Nanobody design against a Shimazuella PqqD family peptide modification chaperone

Target, the chaperone or one domain of it: MSYQLHPEVKWSEVQGDHSLLDKRTGEYFGLNRTGGIVFTSLLTSKSDPEALDLVAKALHAPMEAVESMFHSFRDELLEKEILIQPKIRE

Starting nanobody, numbered sequentially along the chain: QVQLVESGGGLVQAGGSLRLSCAASRRDIEYYNVAWFRQAPGKEREFVAKISADGGSTTYGDSVKGRFTISRDNAEYLVYLQMDSLKPEDTAVYYCAARHPFIDYPSEYDFDYWGQGTQVTVSS

Structure prediction before any mutation:
């Protein structure tokens, strides 16, 4: 199961700084370093366990130390519909 | 969706104390920055206090400094606003609000999730 960026959200990265524009609302915001790591790991992984492993490695921390904050932010990104899980159309 | 619920409001005499609580329907409020705001009739919403997710940073509005204390109990998934030395000017609907600490909004007073509010009335 993988995630995609919502089609109406524009993402840019400059020197490690992540910026997002939600064209639906006109909201503009950034992600801090940890948020950017979680966000990009979710977008590049095929599963939540794979994304969590990438986050743990990037933060040089054991998985159990980052698991709760990982799930918290993943849920936040889904709640705001910044990330989606699209279905394949017939 | 995150829903916030305030409790602890009521009627109190000037000089008295009240403690407000903020709870979330999801048990992960401990991972959110939380703030209290208030709005009196006919006035703009006013910032009261905020506390970071880890509890290490607190900020207060000028009108409540020294009288109000924000704190959190992450074991119980609650954020408190202790209000001491209450004045009639503190009469308002008090709202708690939350936002995720990994998101940097342009304004430090922009919050995503809001409660419905609890009435505090301070009589002379």
């Amino acid at each position: 199961m993988s995630y995609q960026l919502h089609p109406e959200v524009k993402w840019s990265e400059v020197q490690g700084d992540h910026s997002l524009l939600d064209k639906r609302t006109g909201e503009y915001f950034g992600l801090n370093r940890t948020g950017g790591i979680v966000f990009t790991s979710l977008l590049t992984s095929k599963s939540d366990p794979e994304a969590l492993d990438l986050v743990a490695k990037a933060l040089h921390a054991p998985m159990e130390a980052v698991e709760s904050m990982f799930h918290s932010f993943r849920d936040e990104l889904l709640e705001k519909e910044i990330l989606i899980q699209p279905k394949i159309r017939e | 969706q995150v829903q916030l619920v305030e409790s602890g409001g009521g009627l109190v005499q000037a000089g008295g104390s009240l403690r407000l609580s903020c709870a979330a329907s999801r048990r992960d409020i401990e991972y959110y920055n939380v703030a209290w705001f208030r709005q009196a009739p006919g006035k703009e919403r006013e910032f009261v206090a905020k506390i970071s997710a880890d509890g290490g940073s607190t900020t207060y509005g000028d009108s409540v400094k020294g009288r109000f204390t924000i704190s959190r109990d992450n074991a119980e998934y609650l954020v408190y606003l202790q209000m001491d030395s209450l004045k009639p000017e503190d009469t308002a609907v008090y709202y708690c609000a939350a936002r995720h600490p990994f998101i940097d909004y342009p304004s430090e007073y922009d919050f995503d999730y809001w409660g419905q509010g609890t009435q505090v009335t301070v009589s002379s």

All structures and binding effects described here are computed predictions, and none has been measured.

Trial 1. H100Y and D104S alter the binder's CDR3. H100 hydrogen-bonds to target S72 and rests against F73 and E76, while D104 pairs backbone to backbone with target G30. Predicted binding after these mutations is much weaker than for the incumbent, the best design so far and here the starting nanobody. The variant has no reliable pose, and neither mutation can be singled out. Both are dropped.

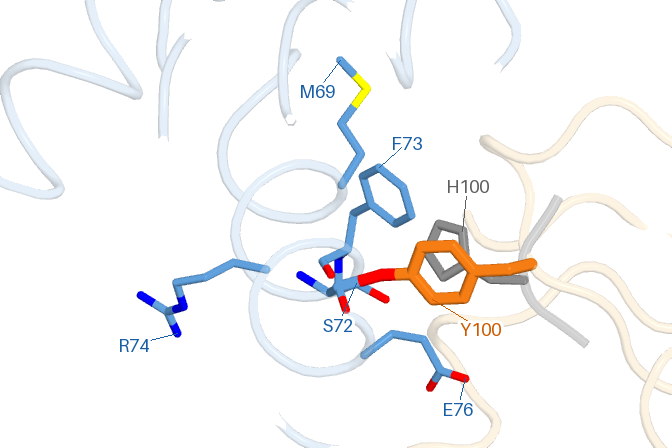
H100Y near target S72, F73 and E76, with the old side chain gray, the new one orange and target residues blue. Throughout, dashed lines are the polar contacts of just the one model drawn; only those that persist from model to model count as bonds in the text.

Trial 2. I103E replaces a CDR3 isoleucine lying against target F29, F73 and K80. It is expected to make a far poorer binder than the incumbent. No dependable pose emerges, probably because a carboxylate is costly to bury between phenylalanines, even with a lysine nearby.

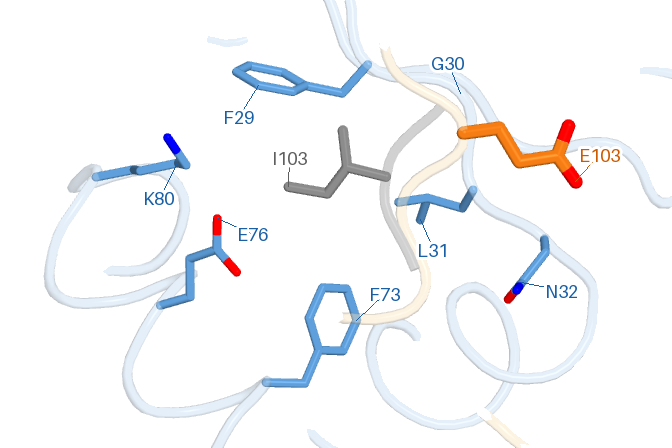
I103E among target F29, F73, E76 and K80.

Trial 3. D104P changes the CDR3 residue whose backbone bonds to target G30. The predicted outcome is a large loss of affinity. The complex cannot be placed with confidence. Proline lacks an amide hydrogen and restricts the backbone, either of which could spoil pairing with the target's strand.

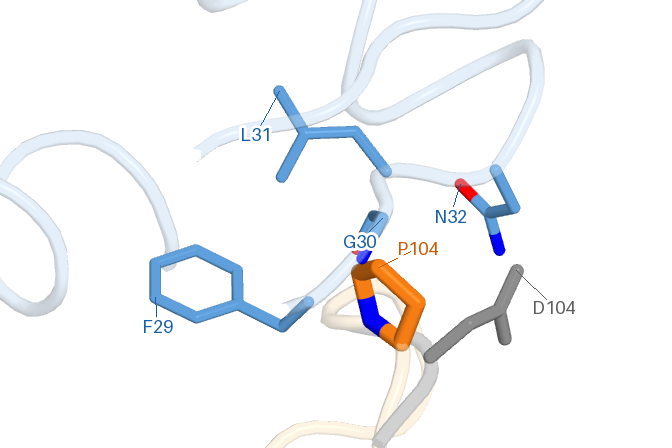
D104P, laid onto the earlier design's pose, beside target F29 to N32.

Trial 4. R26K in CDR1 joins H100Y and F102Y. R26 only grazes target D75 and E79, and H100 sits against S72, F73 and E76. F102 bonds to the target's N32 backbone and nestles among N32, T34, G35, M69 and F73. The modelled verdict is a badly impaired binder, with no trustworthy pose. An added hydroxyl may suit the largely nonpolar pocket around F102 poorly, though the other mutations could contribute.

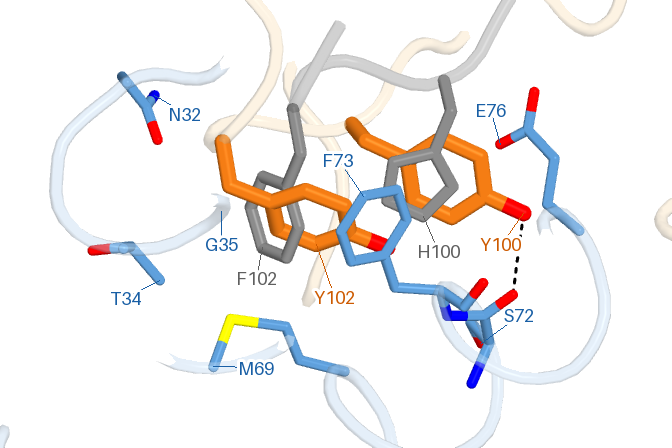
F102Y and H100Y with target N32, T34, G35, M69, S72, F73 and E76.

Trial 5. D28Y, I103Q and D112E come together. D28 in CDR1 has no steady target contact, and I103 touches target F29, F73 and K80. D112 in CDR3 forms a salt bridge with target K80, close to the like charges of E27 and E76. Relative to the incumbent, the variant is predicted to bind far worse. Its pose is uncertain. A polar residue at 103 is again a suspect, but is not isolated here.

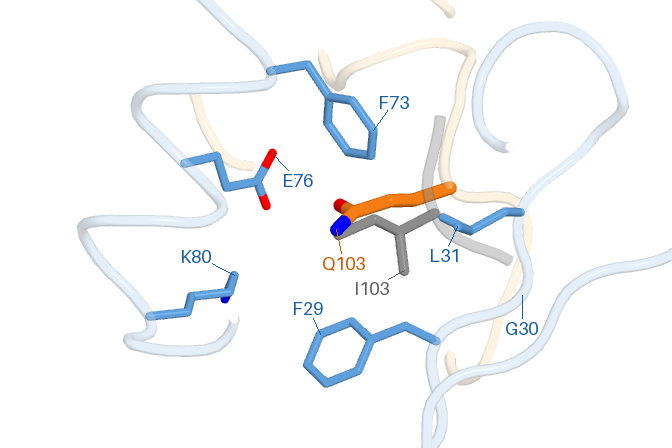
I103Q among target F29, F73, E76 and K80.

Trial 6. Y32N and Y105E replace two binder tyrosines. Y32 in CDR1 leans on and hydrogen-bonds to target E76, while Y105 in CDR3 lies on target F29 and bonds to K80. Binding after this pair is predicted to be much weaker. No convincing pose remains. Losing the rings may cost packing, and the new glutamate could be repelled by target E27.

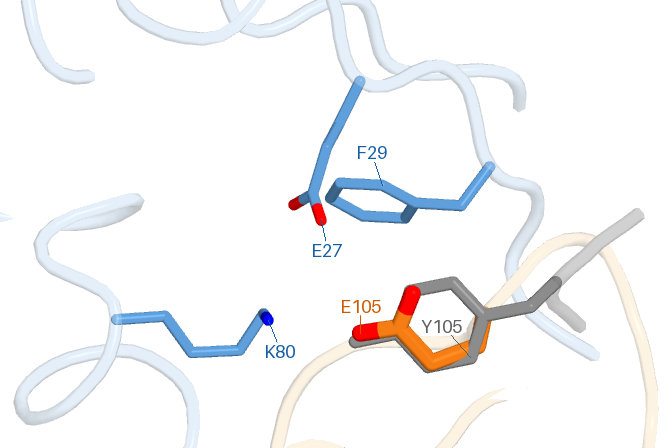
Y105E, laid onto the earlier design's pose, near target E27, F29 and K80.

Trial 7. P101A, F102L and Y113D all fall in CDR3. P101 makes a backbone hydrogen bond to target N32, F102 fills the adjoining pocket, and Y113 touches and bonds to target E76. The result is modelled as a far poorer binder than the incumbent. A101 and L102 keep their backbone bonds, and L102 reaches target V38, but D113 has no steady contact. The pose shifts: binder Y31 moves from target S68 and S72 to T34, D28 bonds to S68 and M69, and Y32 loses its bond to E76. Weakened anchoring at E76 is one plausible cause.

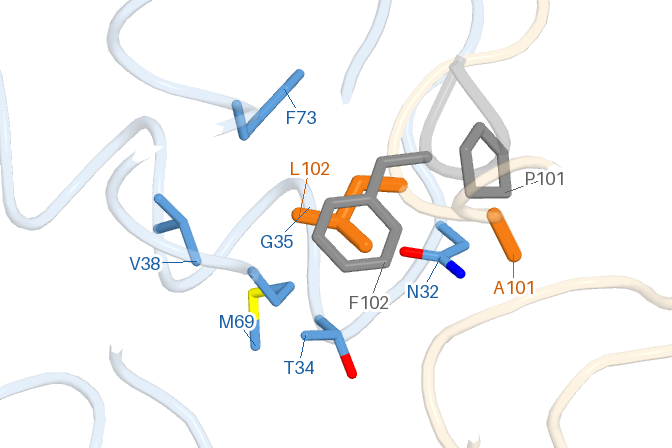
F102L and P101A with target N32, T34, G35, V38, M69 and F73.

Trial 8. Y31F, F102Y and Y113V are combined. Y31 in CDR1 rests on target S68 and S72, F102 occupies the pocket by M69 and F73, and Y113 bonds to E76. The prediction is a steep loss of affinity. With no credible pose, the cause stays open, although both the extra hydroxyl at 102 and the loss of Y113 echo earlier setbacks.

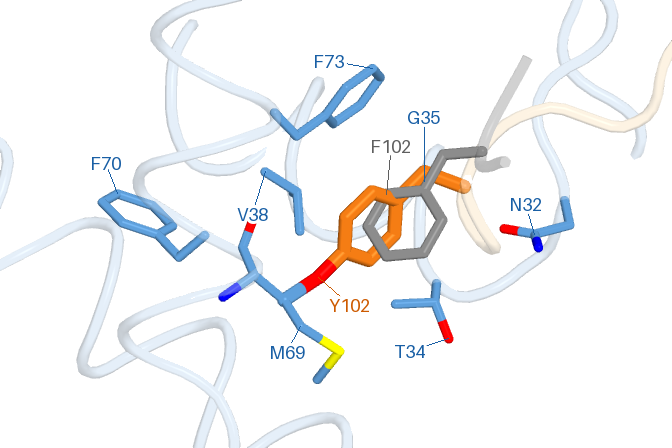
F102Y surrounded by target N32, T34, G35, V38, M69, F70 and F73.

Trial 9. H100Y returns with P101V. H100 contacts target S72, F73 and E76, and the P101 backbone bonds to N32. The computed verdict is an impaired binder, though less severely so than in the preceding trials. Y100 keeps the histidine's contacts and adds a bond to the target's F73 backbone, while binder D28 and Y31 gain bonds to S72 and M69. V101, however, hardly reaches N32. Tyrosine can apparently fit at 100, and the lost backbone bond may outweigh the additions.

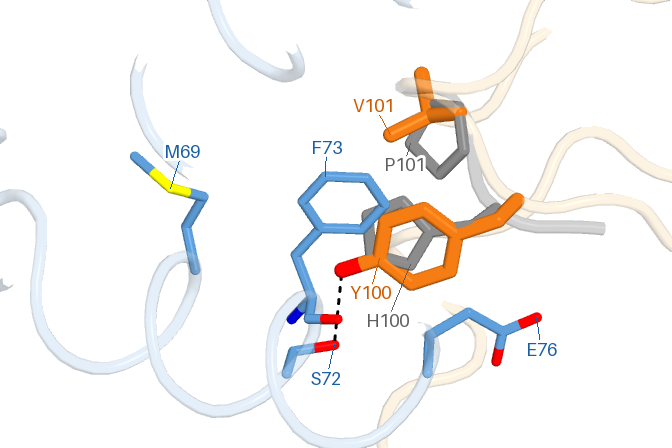
H100Y and P101V near target M69, S72, F73 and E76.

Trial 10. Y32K and I103K put lysines in place of the tyrosine bonded to target E76 and the isoleucine against F29, F73 and K80. Relative to the incumbent, this variant is expected to bind much worse. It finds no reliable pose. K32 could in principle pair with E76, but K103 would bring a charge into a nonpolar site beside the target's own K80.

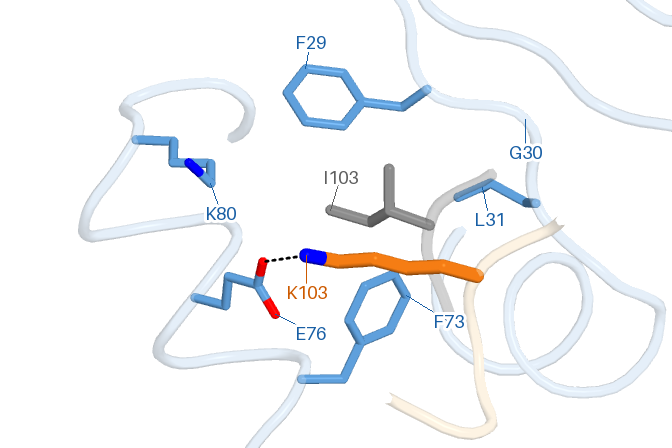
I103K among target F29, F73, E76 and K80.

Trial 11. Y31F, Y105K and D110G are tested together. Y31 lies on target S68 and S72, Y105 contacts F29 and K80, and D110 in CDR3 has no steady partner. Modelled binding after these mutations is far weaker. F31 keeps its packing, and K105 stays on F29, trading the K80 bond for a salt bridge with target E27. Binder D104 stops packing against G30. These modest changes do not explain so large a drop, though glycine might loosen the loop.

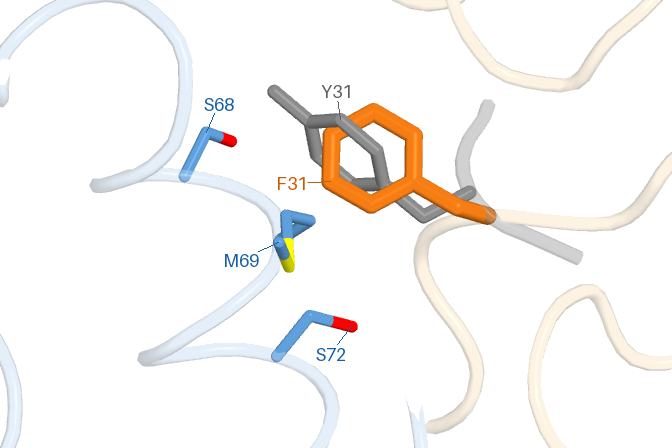
Y31F beside target S68, M69 and S72.

Trial 12. D28E lengthens a CDR1 side chain that has no lasting contact with the target. The variant is predicted to be on par with the incumbent, which remains the starting design. E28 finds no partner either, consistent with a tolerant position. Binder Y105 loses its contacts with target F29 and K80 at no evident cost, suggesting they are dispensable.

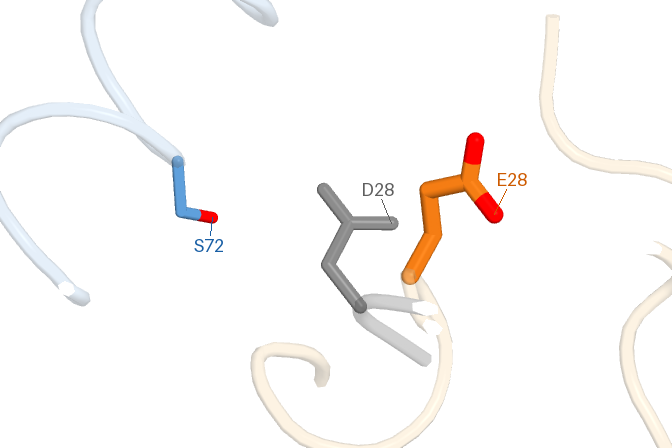
D28E near target S72.

Trial 13. Y105R and E108D change CDR3, where Y105 touches target F29 and bonds to K80, and E108 makes no steady contact. The predicted outcome is a gain of affinity, and the variant becomes the incumbent. R105 stays on F29 and forms a salt bridge with target E27, despite the nearby positive charge of K80. D108 makes no steady contact, and binder I103 stops touching K80. Arginine's flat, charged group may suit an acid beside an aromatic ring. However, K105 made the same bridge in trial 11, so the bridge alone guarantees nothing, and E108D may contribute.

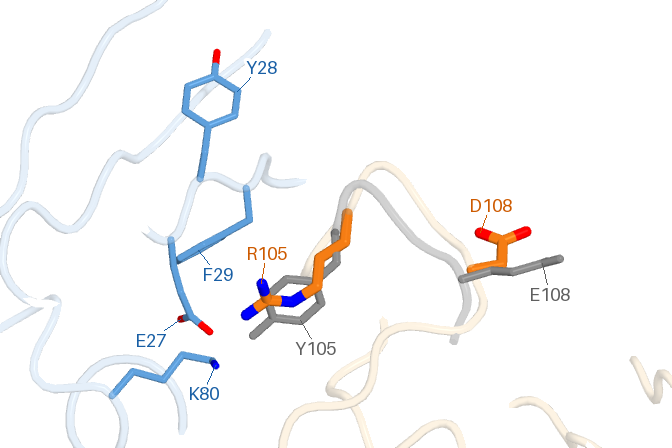
Y105R and E108D with target E27, Y28, F29 and K80.

Trial 14. Y31K, P101R and Y113S are made on the new incumbent. Y31 rests on target S68 and S72, P101 bonds through its backbone to N32, and Y113 contacts E76 and E79. The modelled verdict is a severely impaired binder. No pose is dependable. Stripping two aromatic side chains from the target's helical surface could account for this, but P101R cannot be excluded.

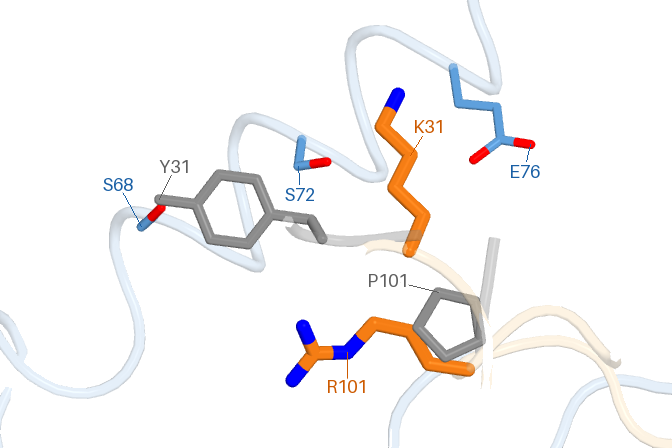
Y31K and P101R with target S68, S72 and E76.

Trial 15. P101E alone replaces the proline whose backbone bonds to target N32. Relative to the incumbent, the variant is predicted to bind better, and it is carried forward. E101 keeps that bond without adding a side-chain contact. In CDR1, D28 now touches and bonds to target S72, and Y31 bonds to the M69 backbone. The benefit may be indirect, through how the loops settle, although similar CDR1 contacts accompanied a predicted loss in trial 9.

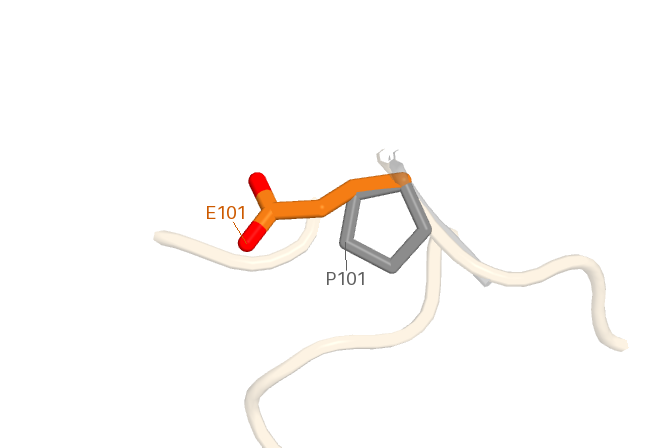
P101E, with no target residue close enough to be drawn.

Trial 16. Y32G removes the CDR1 side chain that presses on and hydrogen-bonds to target E76. Binding after Y32G is expected to be much weaker. The model offers no firm pose. This lone mutation suggests that the tyrosine is an anchor, though glycine's flexibility may also unsettle the loop.

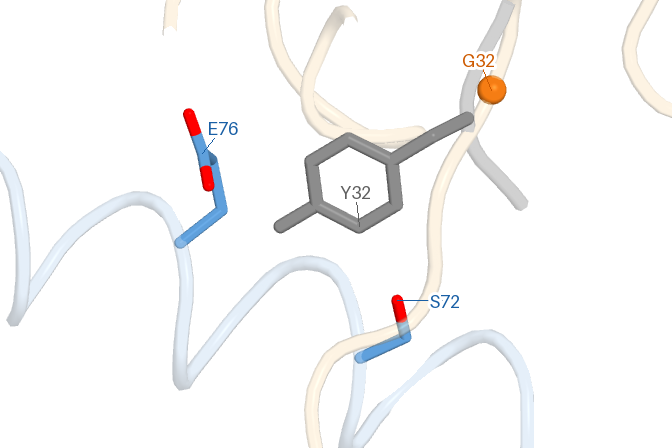
Y32G, laid onto the earlier design's pose, near target S72 and E76.

Trial 17. D28S, Y31W and D104L span CDR1 and CDR3. D28 now bonds to target S72, Y31 lies along S68, M69 and S72 with bonds to S68 and the M69 backbone, and D104 pairs with G30. The variant is predicted to be a better binder than the incumbent, and it takes over. W31 keeps the packing and the S68 bond but not the M69 bond, while S28 has no steady contact. L104 preserves the backbone pairing and extends onto target L31 and N32. Binder R27 gains a salt bridge with E76, and Q1 leaves E79. Added nonpolar contact and the new bridge are plausible reasons, but no mutation is isolated.

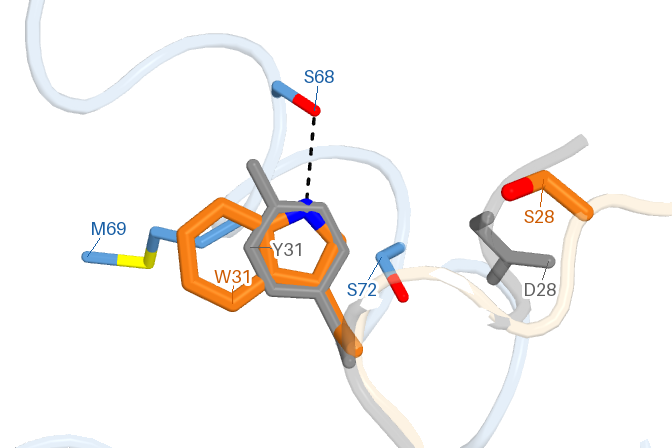
Y31W and D28S near target S68, M69 and S72.

The best design carries D28S, Y31W, P101E, D104L, Y105R and E108D. It has a confidently modelled interface and is predicted to bind far better than the starting nanobody.

Final sequence: QVQLVESGGGLVQAGGSLRLSCAASRRSIEWYNVAWFRQAPGKEREFVAKISADGGSTTYGDSVKGRFTISRDNAEYLVYLQMDSLKPEDTAVYYCAARHEFILRPSDYDFDYWGQGTQVTVSS

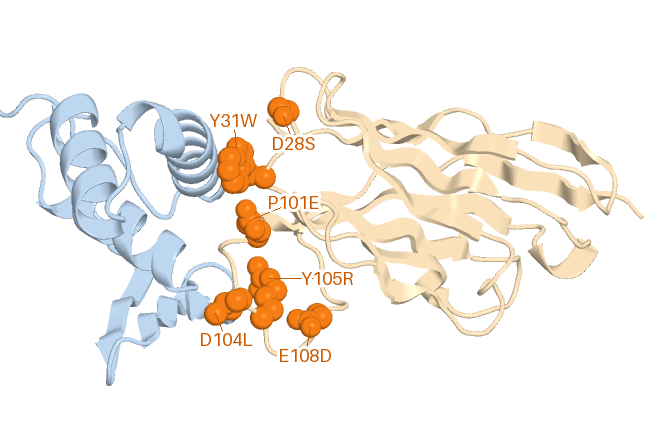
The final complex, with the target pale blue, the binder pale orange and side chains that differ from the start as orange spheres.

The predictions favor a binder whose CDR3 backbone bonds to target N32 through positions 101 and 102, and to G30 through 104. They favor phenylalanine at 102, against target M69 and F73, and a nonpolar residue such as isoleucine at 103, between F29 and F73. Glutamate is preferred to proline at 101. Leucine at 104 and arginine at 105, the latter reaching target E27, both belong to improved combinations.

Along the target's helical surface, the favored arrangement has a large aromatic at binder position 31 over S68, M69 and S72, with H100 bonding to S72. Binder Y32, Y113 and R27 converge on target E76, while D112 pairs with K80. Position 28 appears tolerant.

The predictions argue most directly against glutamate at 103, proline at 104 and glycine at 32, each tested alone. Other polar residues at 103, replacements for H100, F102 or Y113, and other substitutions at 32 also fare poorly, but only in combinations, so those warnings are less certain.